Designing a nanobody against XRCC2

The target, XRCC2 from Nymphalidae: MASIKCKMESGIQLLARLSKKTGIERFYPIIFESGPKLGDFIEIYGEGSTTCLLGDLICECLIPNDLNGPEASIIVFNTDGKLTLDYLINLSKIKLSKRLKNSTNKPCHDSKVINSLLNLMLKNLFILDIYNTTQFYTSIQNLEFFLTKYSNVSLCIFDTLTAFYWDEQNLQKATKMDSYVKKLLRIVQKIVKDFKITVLYSRPEYFSTSKESIENLEPCYENSESEQINYRIQIVYNEKDVNLVNVRTYNKQFQKKFHIFNDEIVWL

The starting nanobody, numbered sequentially rather than by an antibody scheme: DVQLVESGGGLVQPGGSLRLSCAASESLSKFNLMAWYRQGPGEQRELVAVILRRGLTIYADSVKGRFTISRDNAKNMVYLLMSNLRPEDTAVYYCNRGDDDPWGQGTQVTVSS

Structure prediction before any mutation:
Amino acid sequence: MASIKCKMESGIQLLARLSKKTGIERFYPIIFESGPKLGDFIEIYGEGSTTCLLGDLICECLIPNDLNGPEASIIVFNTDGKLTLDYLINLSKIKLSKRLKNSTNKPCHDSKVINSLLNLMLKNLFILDIYNTTQFYTSIQNLEFFLTKYSNVSLCIFDTLTAFYWDEQNLQKATKMDSYVKKLLRIVQKIVKDFKITVLYSRPEYFSTSKESIENLEPCYENSESEQINYRIQIVYNEKDVNLVNVRTYNKQFQKKFHIFNDEIVWL
Amino acid sequence: DVQLVESGGGLVQPGGSLRLSCAASESLSKFNLMAWYRQGPGEQRELVAVILRRGLTIYADSVKGRFTISRDNAKNMVYLLMSNLRPEDTAVYYCNRGDDDPWGQGTQVTVSS
């Protein structure tokens, strides 16, 4: 009997495939221009903290539609503990106050309005605090169920993807960090492939590579296939000059300048 | 200079209904939010309801389920439909764009038997 070769999927995978997702295209044009698309993979890395950029990206994704934001739902795997709820709440309040200005540019400072809108943002934010390797892999193994339960999630964030790398070096043969990241990306990509979500992860600058030029950076791709990345974002801190973000996509590379003021990013 | 004129107040019995109107001198599409406030005798002014440009509404806890804010962009009007009125809803009601705008005269709502 000739068998029809088709992709087997669970009822959970079917529900995820049929679910509508809020697009986040154009939510952050200074970095992503007209993107990112649902299904894109985004890498953020640097020798310093990525927390300010990640916080800004999270809050901008959560901004309500009535204030011209995406009103997207986000899951955050918080492995390094720097993305605190208090930090995100404070940043969100600042963004809401600025967005509530009338045509006369008078800001709204009414705390009931701000807090009501903040509550709408927080309903769309899910943070998983992860403290050890066992919790990390258990959470990854359960990611399919999380995405099914929160079927409107548009963005999944790992901050960081590499938090437990050194713990694992003691238990198996030495692995380069980029190979470790590729292994985890393959696992994550397999789990999320049917959910059409954007995935963003952070990592440190690769230590074992030389300090050579960026000409040796791994490529970006237009489509997300196994281990392929659509955006690579490098954060460069400079104590004597402006800070930089280097962005690479499948067909171009560009640089943006910024300062940090009161833990907020100010683009130049 | 935007002028906002409140109307529609009056005397009503407990459990009654009343619709307040706010006429704006400029297009409502220019404003990110419109709000109703009220001030009772000897009380500070408090927020009652907010409507944002795309129609999201926010209500004070004391009026949730009883009051409805709405807007009619064609008529350049914001409304507050008040149902199941209580004596504690007695106040002067003001519409405003939020923050620091000058207050108008408002419209008196009195709920008593």
């Amino acid at each position: 009997m000739a068998s029809i070769k088709c992709k087997m999927e669970s009822g959970i995978q079917l529900l995820a495939r049929l679910s509508k997702k809020t697009g986040i295209e154009r939510f952050y044009p200074i970095i992503f221009e007209s993107g990112p698309k649902l299904g894109d993979f985004i890498e953020i890395y640097g020798e310093g903290s990525t927390t300010c950029l990640l916080g800004d990206l999270i809050c901008e994704c959560l901004i309500p539609n009535d204030l011209n934001g995406p009103e997207a739902s986000i899951i955050v795997f918080n492995t390094d503990g720097k993305l605190t709820l208090d930090y995100l709440i404070n940043l969100s309040k600042i963004k809401l106050s600025k967005r509530l200005k009338n045509s006369t540019n008078k800001p709204c400072h009414d705390s009931k309005v701000i807090n009501s809108l903040l509550n709408l943002m927080l309903k769309n934010l899910f943070i998983l605090d992860i403290y050890n390797t066992t919790q990390f892999y258990t959470s990854i193994q359960n990611l399919e169920f999380f995405l099914t339960k929160y079927s409107n999630v548009s963005l999944c964030i790992f901050d960081t993807l590499t938090a437990f790398y050194w713990d694992e070096q003691n238990l198996q043969k030495a692995t380069k960090m980029d190979s470790y990241v590729k292994k985890l990306l393959r696992i994550v990509q397999k789990i999320v492939k049917d959910f059409k979500i954007t995935v963003l992860y952070s990592r440190p600058e690769y230590f074992s590579t030389s300090k050579e030029s960026i000409e040796n950076l791994e490529p970006c791709y237009e489509n997300s296939e196994s281990e392929q990345i659509n955006y690579r974002i490098q954060i460069v801190y400079n104590e004597k000059d402006v800070n930089l973000v280097n962005v690479r996509t499948y067909n171009k590379q560009f640089q943006k300048k910024f300062h940090i003021f009161n833990d907020e990013i100010v683009w130049l | 200079d935007v002028q906002l004129v409140e109307s529609g107040g009056g005397l009503v019995q407990p459990g009654g209904s009343l619709r307040l109107s706010c006429a704006a001198s400029e297009s409502l599409s220019k404003f990110n939010l419109m709000a109703w406030y009220r001030q009772g005798p000897g009380e500070q002014r408090e927020l009652v309801a907010v409507i944002l440009r795309r129609g999201l509404t926010i209500y004070a806890d004391s009026v949730k389920g009883r009051f409805t804010i709405s807007r009619d962009n064609a008529k350049n009007m914001v409304y507050l439909l008040m149902s199941n009125l209580r004596p504690e809803d007695t106040a002067v009601y003001y519409c405003n764009r939020g923050d620091d705008d000058p207050w108008g005269q408002g419209t008196q709502v009195t709920v008593s038997s």

All structures and outcomes here are computational predictions of the binding interface, not measurements.

Q: Binder L56 packs against target D66 and L120 and hydrogen-bonds to D66 through its backbone, while binder D100 grazes target K106. What do L56T and D100Y do together?

A: Predicted affinity falls, and the starting design remains the parent, the best design so far. The candidate has no reliable pose. Threonine may lose leucine's nonpolar packing, but either substitution could be responsible.

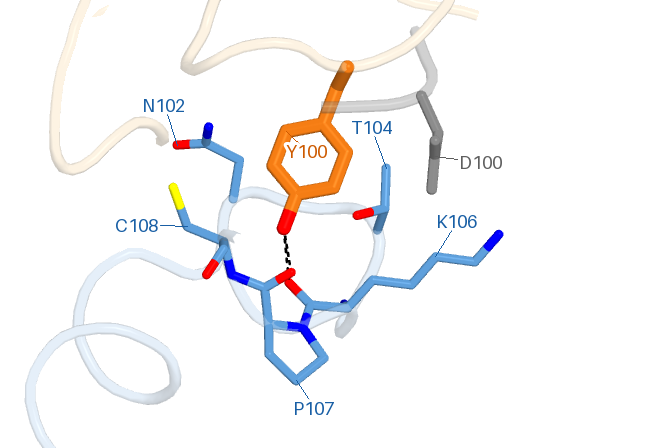
D100Y near target K106 and P107, with the old side chain gray, the new one orange and target residues blue. Only one of the repeated predictions is pictured each time, with dashes for its possible hydrogen bonds; only those that persist from model to model count as bonds in the text.

Q: Binder L52, in CDR2, lies against target D66 and L117, and binder D100 brushes target K106. How does L52F with D100N fare?

A: The pair is predicted to improve binding and is carried forward. F52 keeps leucine's contacts and adds target L67 and L100, while N100 only skims target N102, K106 and P107. Binder L56 and R97 lose their backbone hydrogen bonds, and L56 leaves target L120. The larger ring plausibly covers the leucine patch better, though its contribution is not isolated.

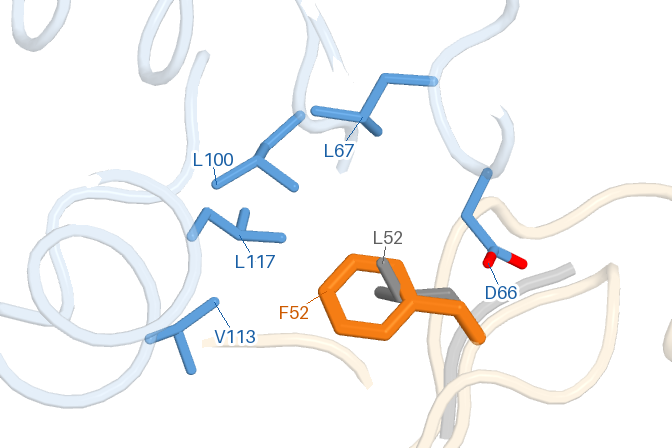
L52F among target D66, L67, L100, V113 and L117.

Q: The backbone of binder G55, in CDR2, hydrogen-bonds to target D66. What follows from G55Y?

A: Predicted affinity falls sharply, so the parent stays. The candidate cannot be placed with confidence. Glycine may permit a turn or a close approach that tyrosine prevents.

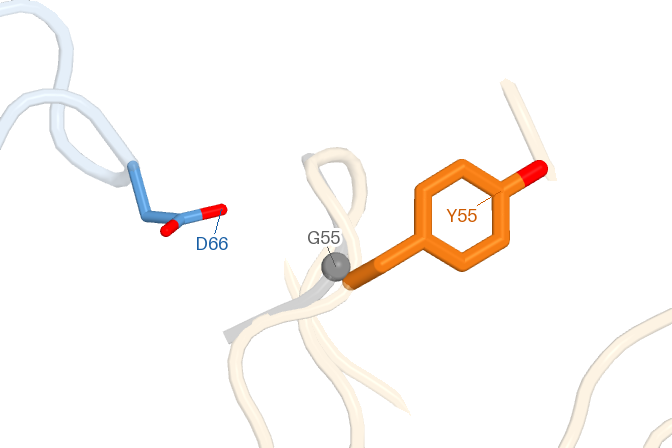
G55Y beside target D66.

Q: Binder F52 contacts target D66, L67, L100 and L117. What is the effect of F52I?

A: It is computed to be strongly unfavorable, and F52 is kept. No dependable pose emerges. Hydrophobicity alone seems insufficient, since a smaller, beta-branched side chain probably cannot cover the same surface as a flat ring.

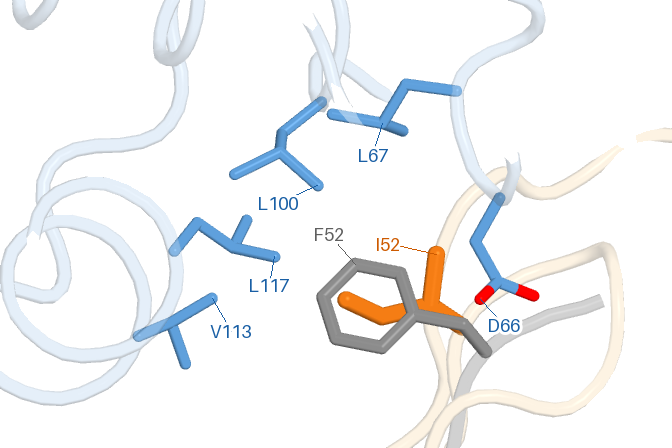
F52I with target D66, L67, L100, V113 and L117.

Q: Binder D99, in CDR3, makes only glancing contact with target H109 and D110. What happens with D99T?

A: The substitution is predicted to impair binding severely and is dropped. The candidate's placement is uncertain, and aspartate's faint contacts do not explain so large an effect.

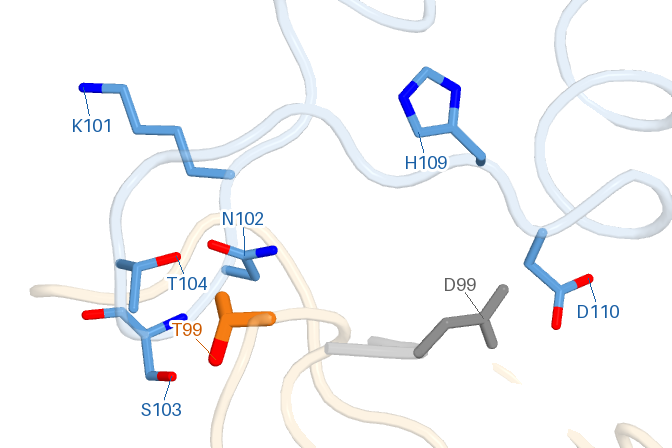
D99T laid onto the parent's pose, near target N102, H109 and D110.

Q: In the parent, binder N32 in CDR1 hydrogen-bonds to the backbone of target R99, and binder L56 rests on target D66. How do N32Y and L56V affect the design?

A: Predicted affinity falls steeply, and neither is retained. There is no trustworthy pose to inspect. Tyrosine may be too bulky or valine too short, and this candidate cannot separate the two.

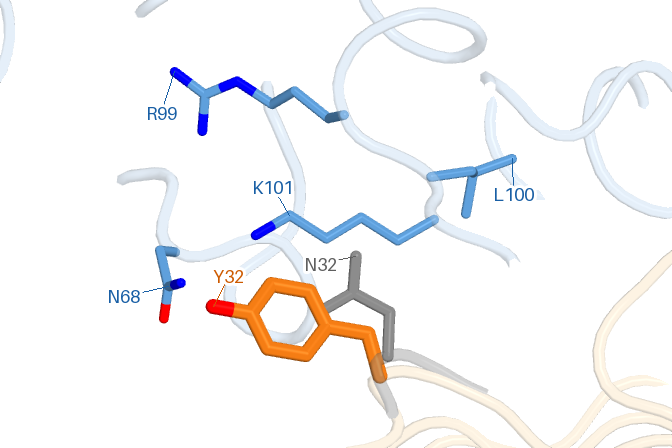
N32Y laid onto the parent's pose, near target N68, R99, L100 and K101.

Q: Binder N32 still bonds to the backbone of target R99. What does N32L do?

A: Predicted affinity rises, making this candidate the parent. The pose shifts, and L32 trades the hydrogen bond for packing against target L67 and L100. Binder I58 gains target V113, while binder L47 loses target K112. Leucine likely suits these nonpolar neighbors better than an amide does.

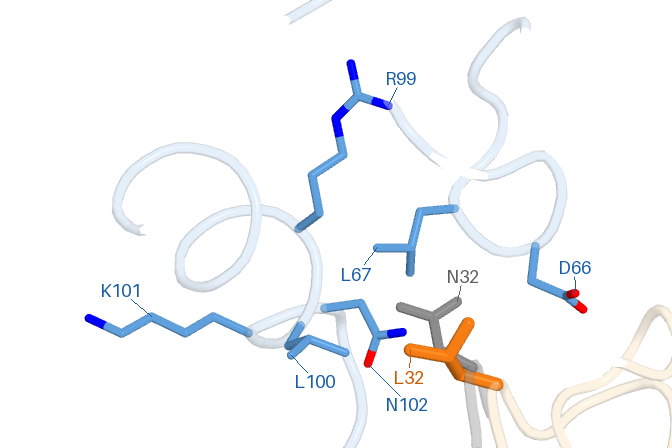
N32L near target L67, R99 and L100.

Q: Binder I58, in CDR2, sits against target V113 and S116. How does I58W fare?

A: This is computed to be highly unfavorable, so I58 stays. The modelling finds no convincing arrangement for the complex. Tryptophan is probably too large to fit against this target helix.

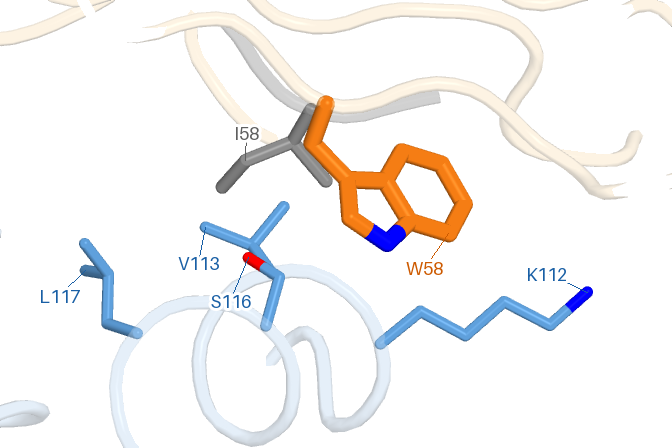
I58W beside target K112, V113, S116 and L117.

Q: Binder R54, in CDR2, packs against target N65 and D66, hydrogen-bonding to the backbone of N65 and, through its own backbone, to D66. What comes of R54K?

A: Lysine is predicted to improve binding and joins the parent. It keeps both hydrogen bonds and the D66 packing, stops packing against N65 and bonds to target N68. Its slimmer tip may fit this polar loop better. However, arginine also reaches N68 in the starting design, so that bond is at most a partial explanation.

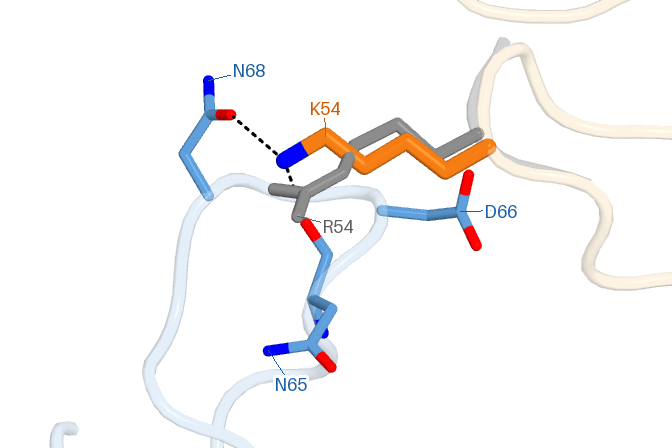
R54K with target N65, D66 and N68.

Q: Binder L32 now touches target L67, binder F52 meets target D66 and L117, binder G55 grazes D66, and binder G98 has no consistent partner. What if L32Y, F52M, G55S and G98R are combined?

A: Predicted affinity falls a long way, and the parent is unchanged. Without a credible pose, no single substitution can be blamed, although replacing L32 and F52 plausibly disrupts the hydrophobic packing.

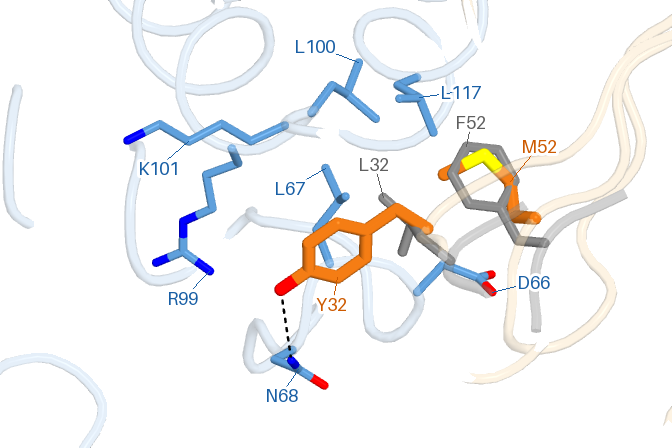
F52M and L32Y near target D66, L67, L100 and L117.

Q: Binder L33 lightly touches target L100, while binder M34, D99 and D101 make no lasting contact. What results from L33F, M34V, D99E and D101F?

A: The set is computed to be favorable, and all four are carried forward. In a shifted pose, binder F33 packs against target D110 and V113, binder F101 lies on target K106 and C108, and binder V34 stays out of steady contact. Binder E99 forms backbone hydrogen bonds with target H109 and D110, bonds to target S111 and makes a salt bridge with target K112, despite packing near the like charge of D110.

In the framework, binder D1 gains a salt bridge to target K106, binder Y37 hydrogen-bonds to target D110, and binder L47 regains target K112. Binder I58 loses target V113. Glutamate's longer reach and the new rings may help secure the target loop, but none is tested alone.

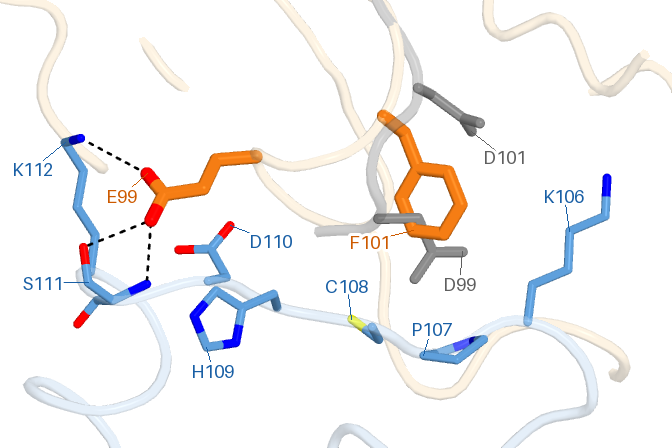
D99E and D101F along target K106 to K112, with the old binder laid onto the new pose.

Q: Binder F52 now lies against target D66, V113 and L117. What does F52Y change?

A: It is predicted to impair binding greatly, and phenylalanine remains. The pose is unresolved. The added hydroxyl may crowd the site or be buried without a hydrogen-bond partner.

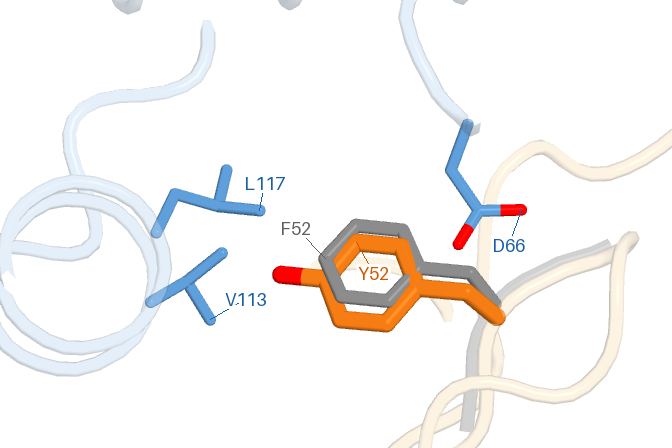
F52Y among target D66, V113 and L117.

Q: Binder G98, in CDR3, skims target H109 and D110. How does G98N compare with the parent?

A: Predicted affinity falls, so glycine is kept. N98 hydrogen-bonds to the backbones of target L100 and K101, and the pose moves. Binder L32 and F33 gain backbone bonds to target N102, and binder F52 reaches target L100. Meanwhile, target K106 loses its salt bridge to binder D1, and target S103 and D110 lose packing from binder L32 and F33, respectively. The new bonds apparently do not repay the contacts they displace.

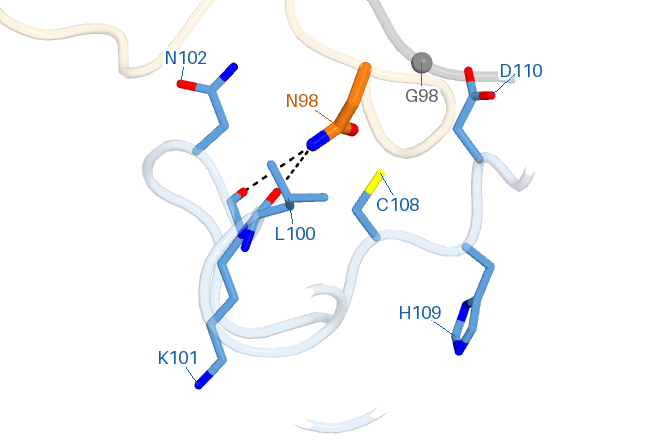
G98N near target L100, K101, N102, H109 and D110.

Q: Binder L32 packs against target L67, L100 and S103, and binder L56 against target D66 and L120. Binder G55 brushes D66, and binder G98 brushes target H109 and D110. What do L32V, G55N, L56Y and G98H do together?

A: The combination is computed to be very unfavorable and is discarded. It yields no well-defined pose. Valine may fall short of the leucine patch, or losing the glycines may strain the loops, but the causes cannot be separated.

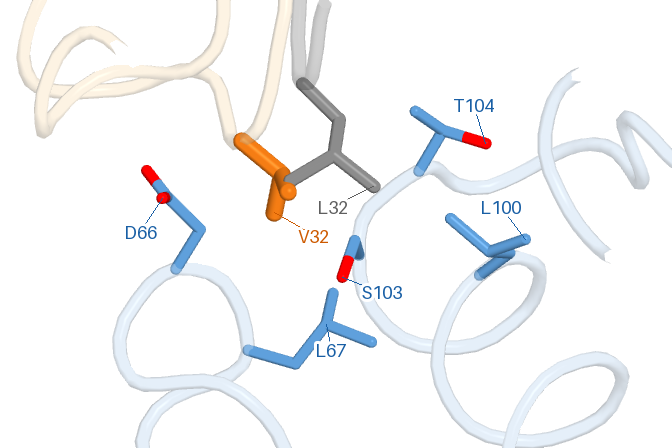
L32V near target L67, L100 and S103.

The best design overall carries N32L, L33F, M34V, L52F, R54K, D99E, D100N and D101F. Its predicted affinity is far above that of the start, and its interface is modelled with confidence.

Its sequence: DVQLVESGGGLVQPGGSLRLSCAASESLSKFLFVAWYRQGPGEQRELVAVIFRKGLTIYADSVKGRFTISRDNAKNMVYLLMSNLRPEDTAVYYCNRGENFPWGQGTQVTVSS

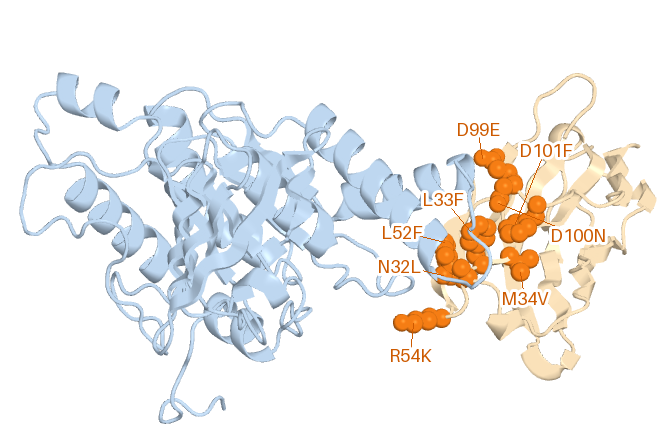
The final complex, with the target pale blue, the binder pale orange and side chains that differ from the start as orange spheres.

Against this target, the predictions favor closely fitted nonpolar side chains over target L67, L100, V113, L117 and L120: leucine at binder 32, phenylalanine at 52, and the original L56 and I58. At binder 54 they prefer lysine, which bonds to target N68 while its backbone holds target D66.

Along target K106 to K112, they favor binder F33, E99 and F101 as a group, with rings for packing and an acid that reaches target K112. Binder N100 adds hydrogen bonds to the backbones of target P107 and H109, and the binder's framework residues D1, Y37 and L47 lend support.

The predictions argue against isoleucine or tyrosine at binder 52, tryptophan at 58 and threonine at 99. They also favor keeping binder G55 and G98, since every candidate that replaces either has lower predicted affinity than its parent.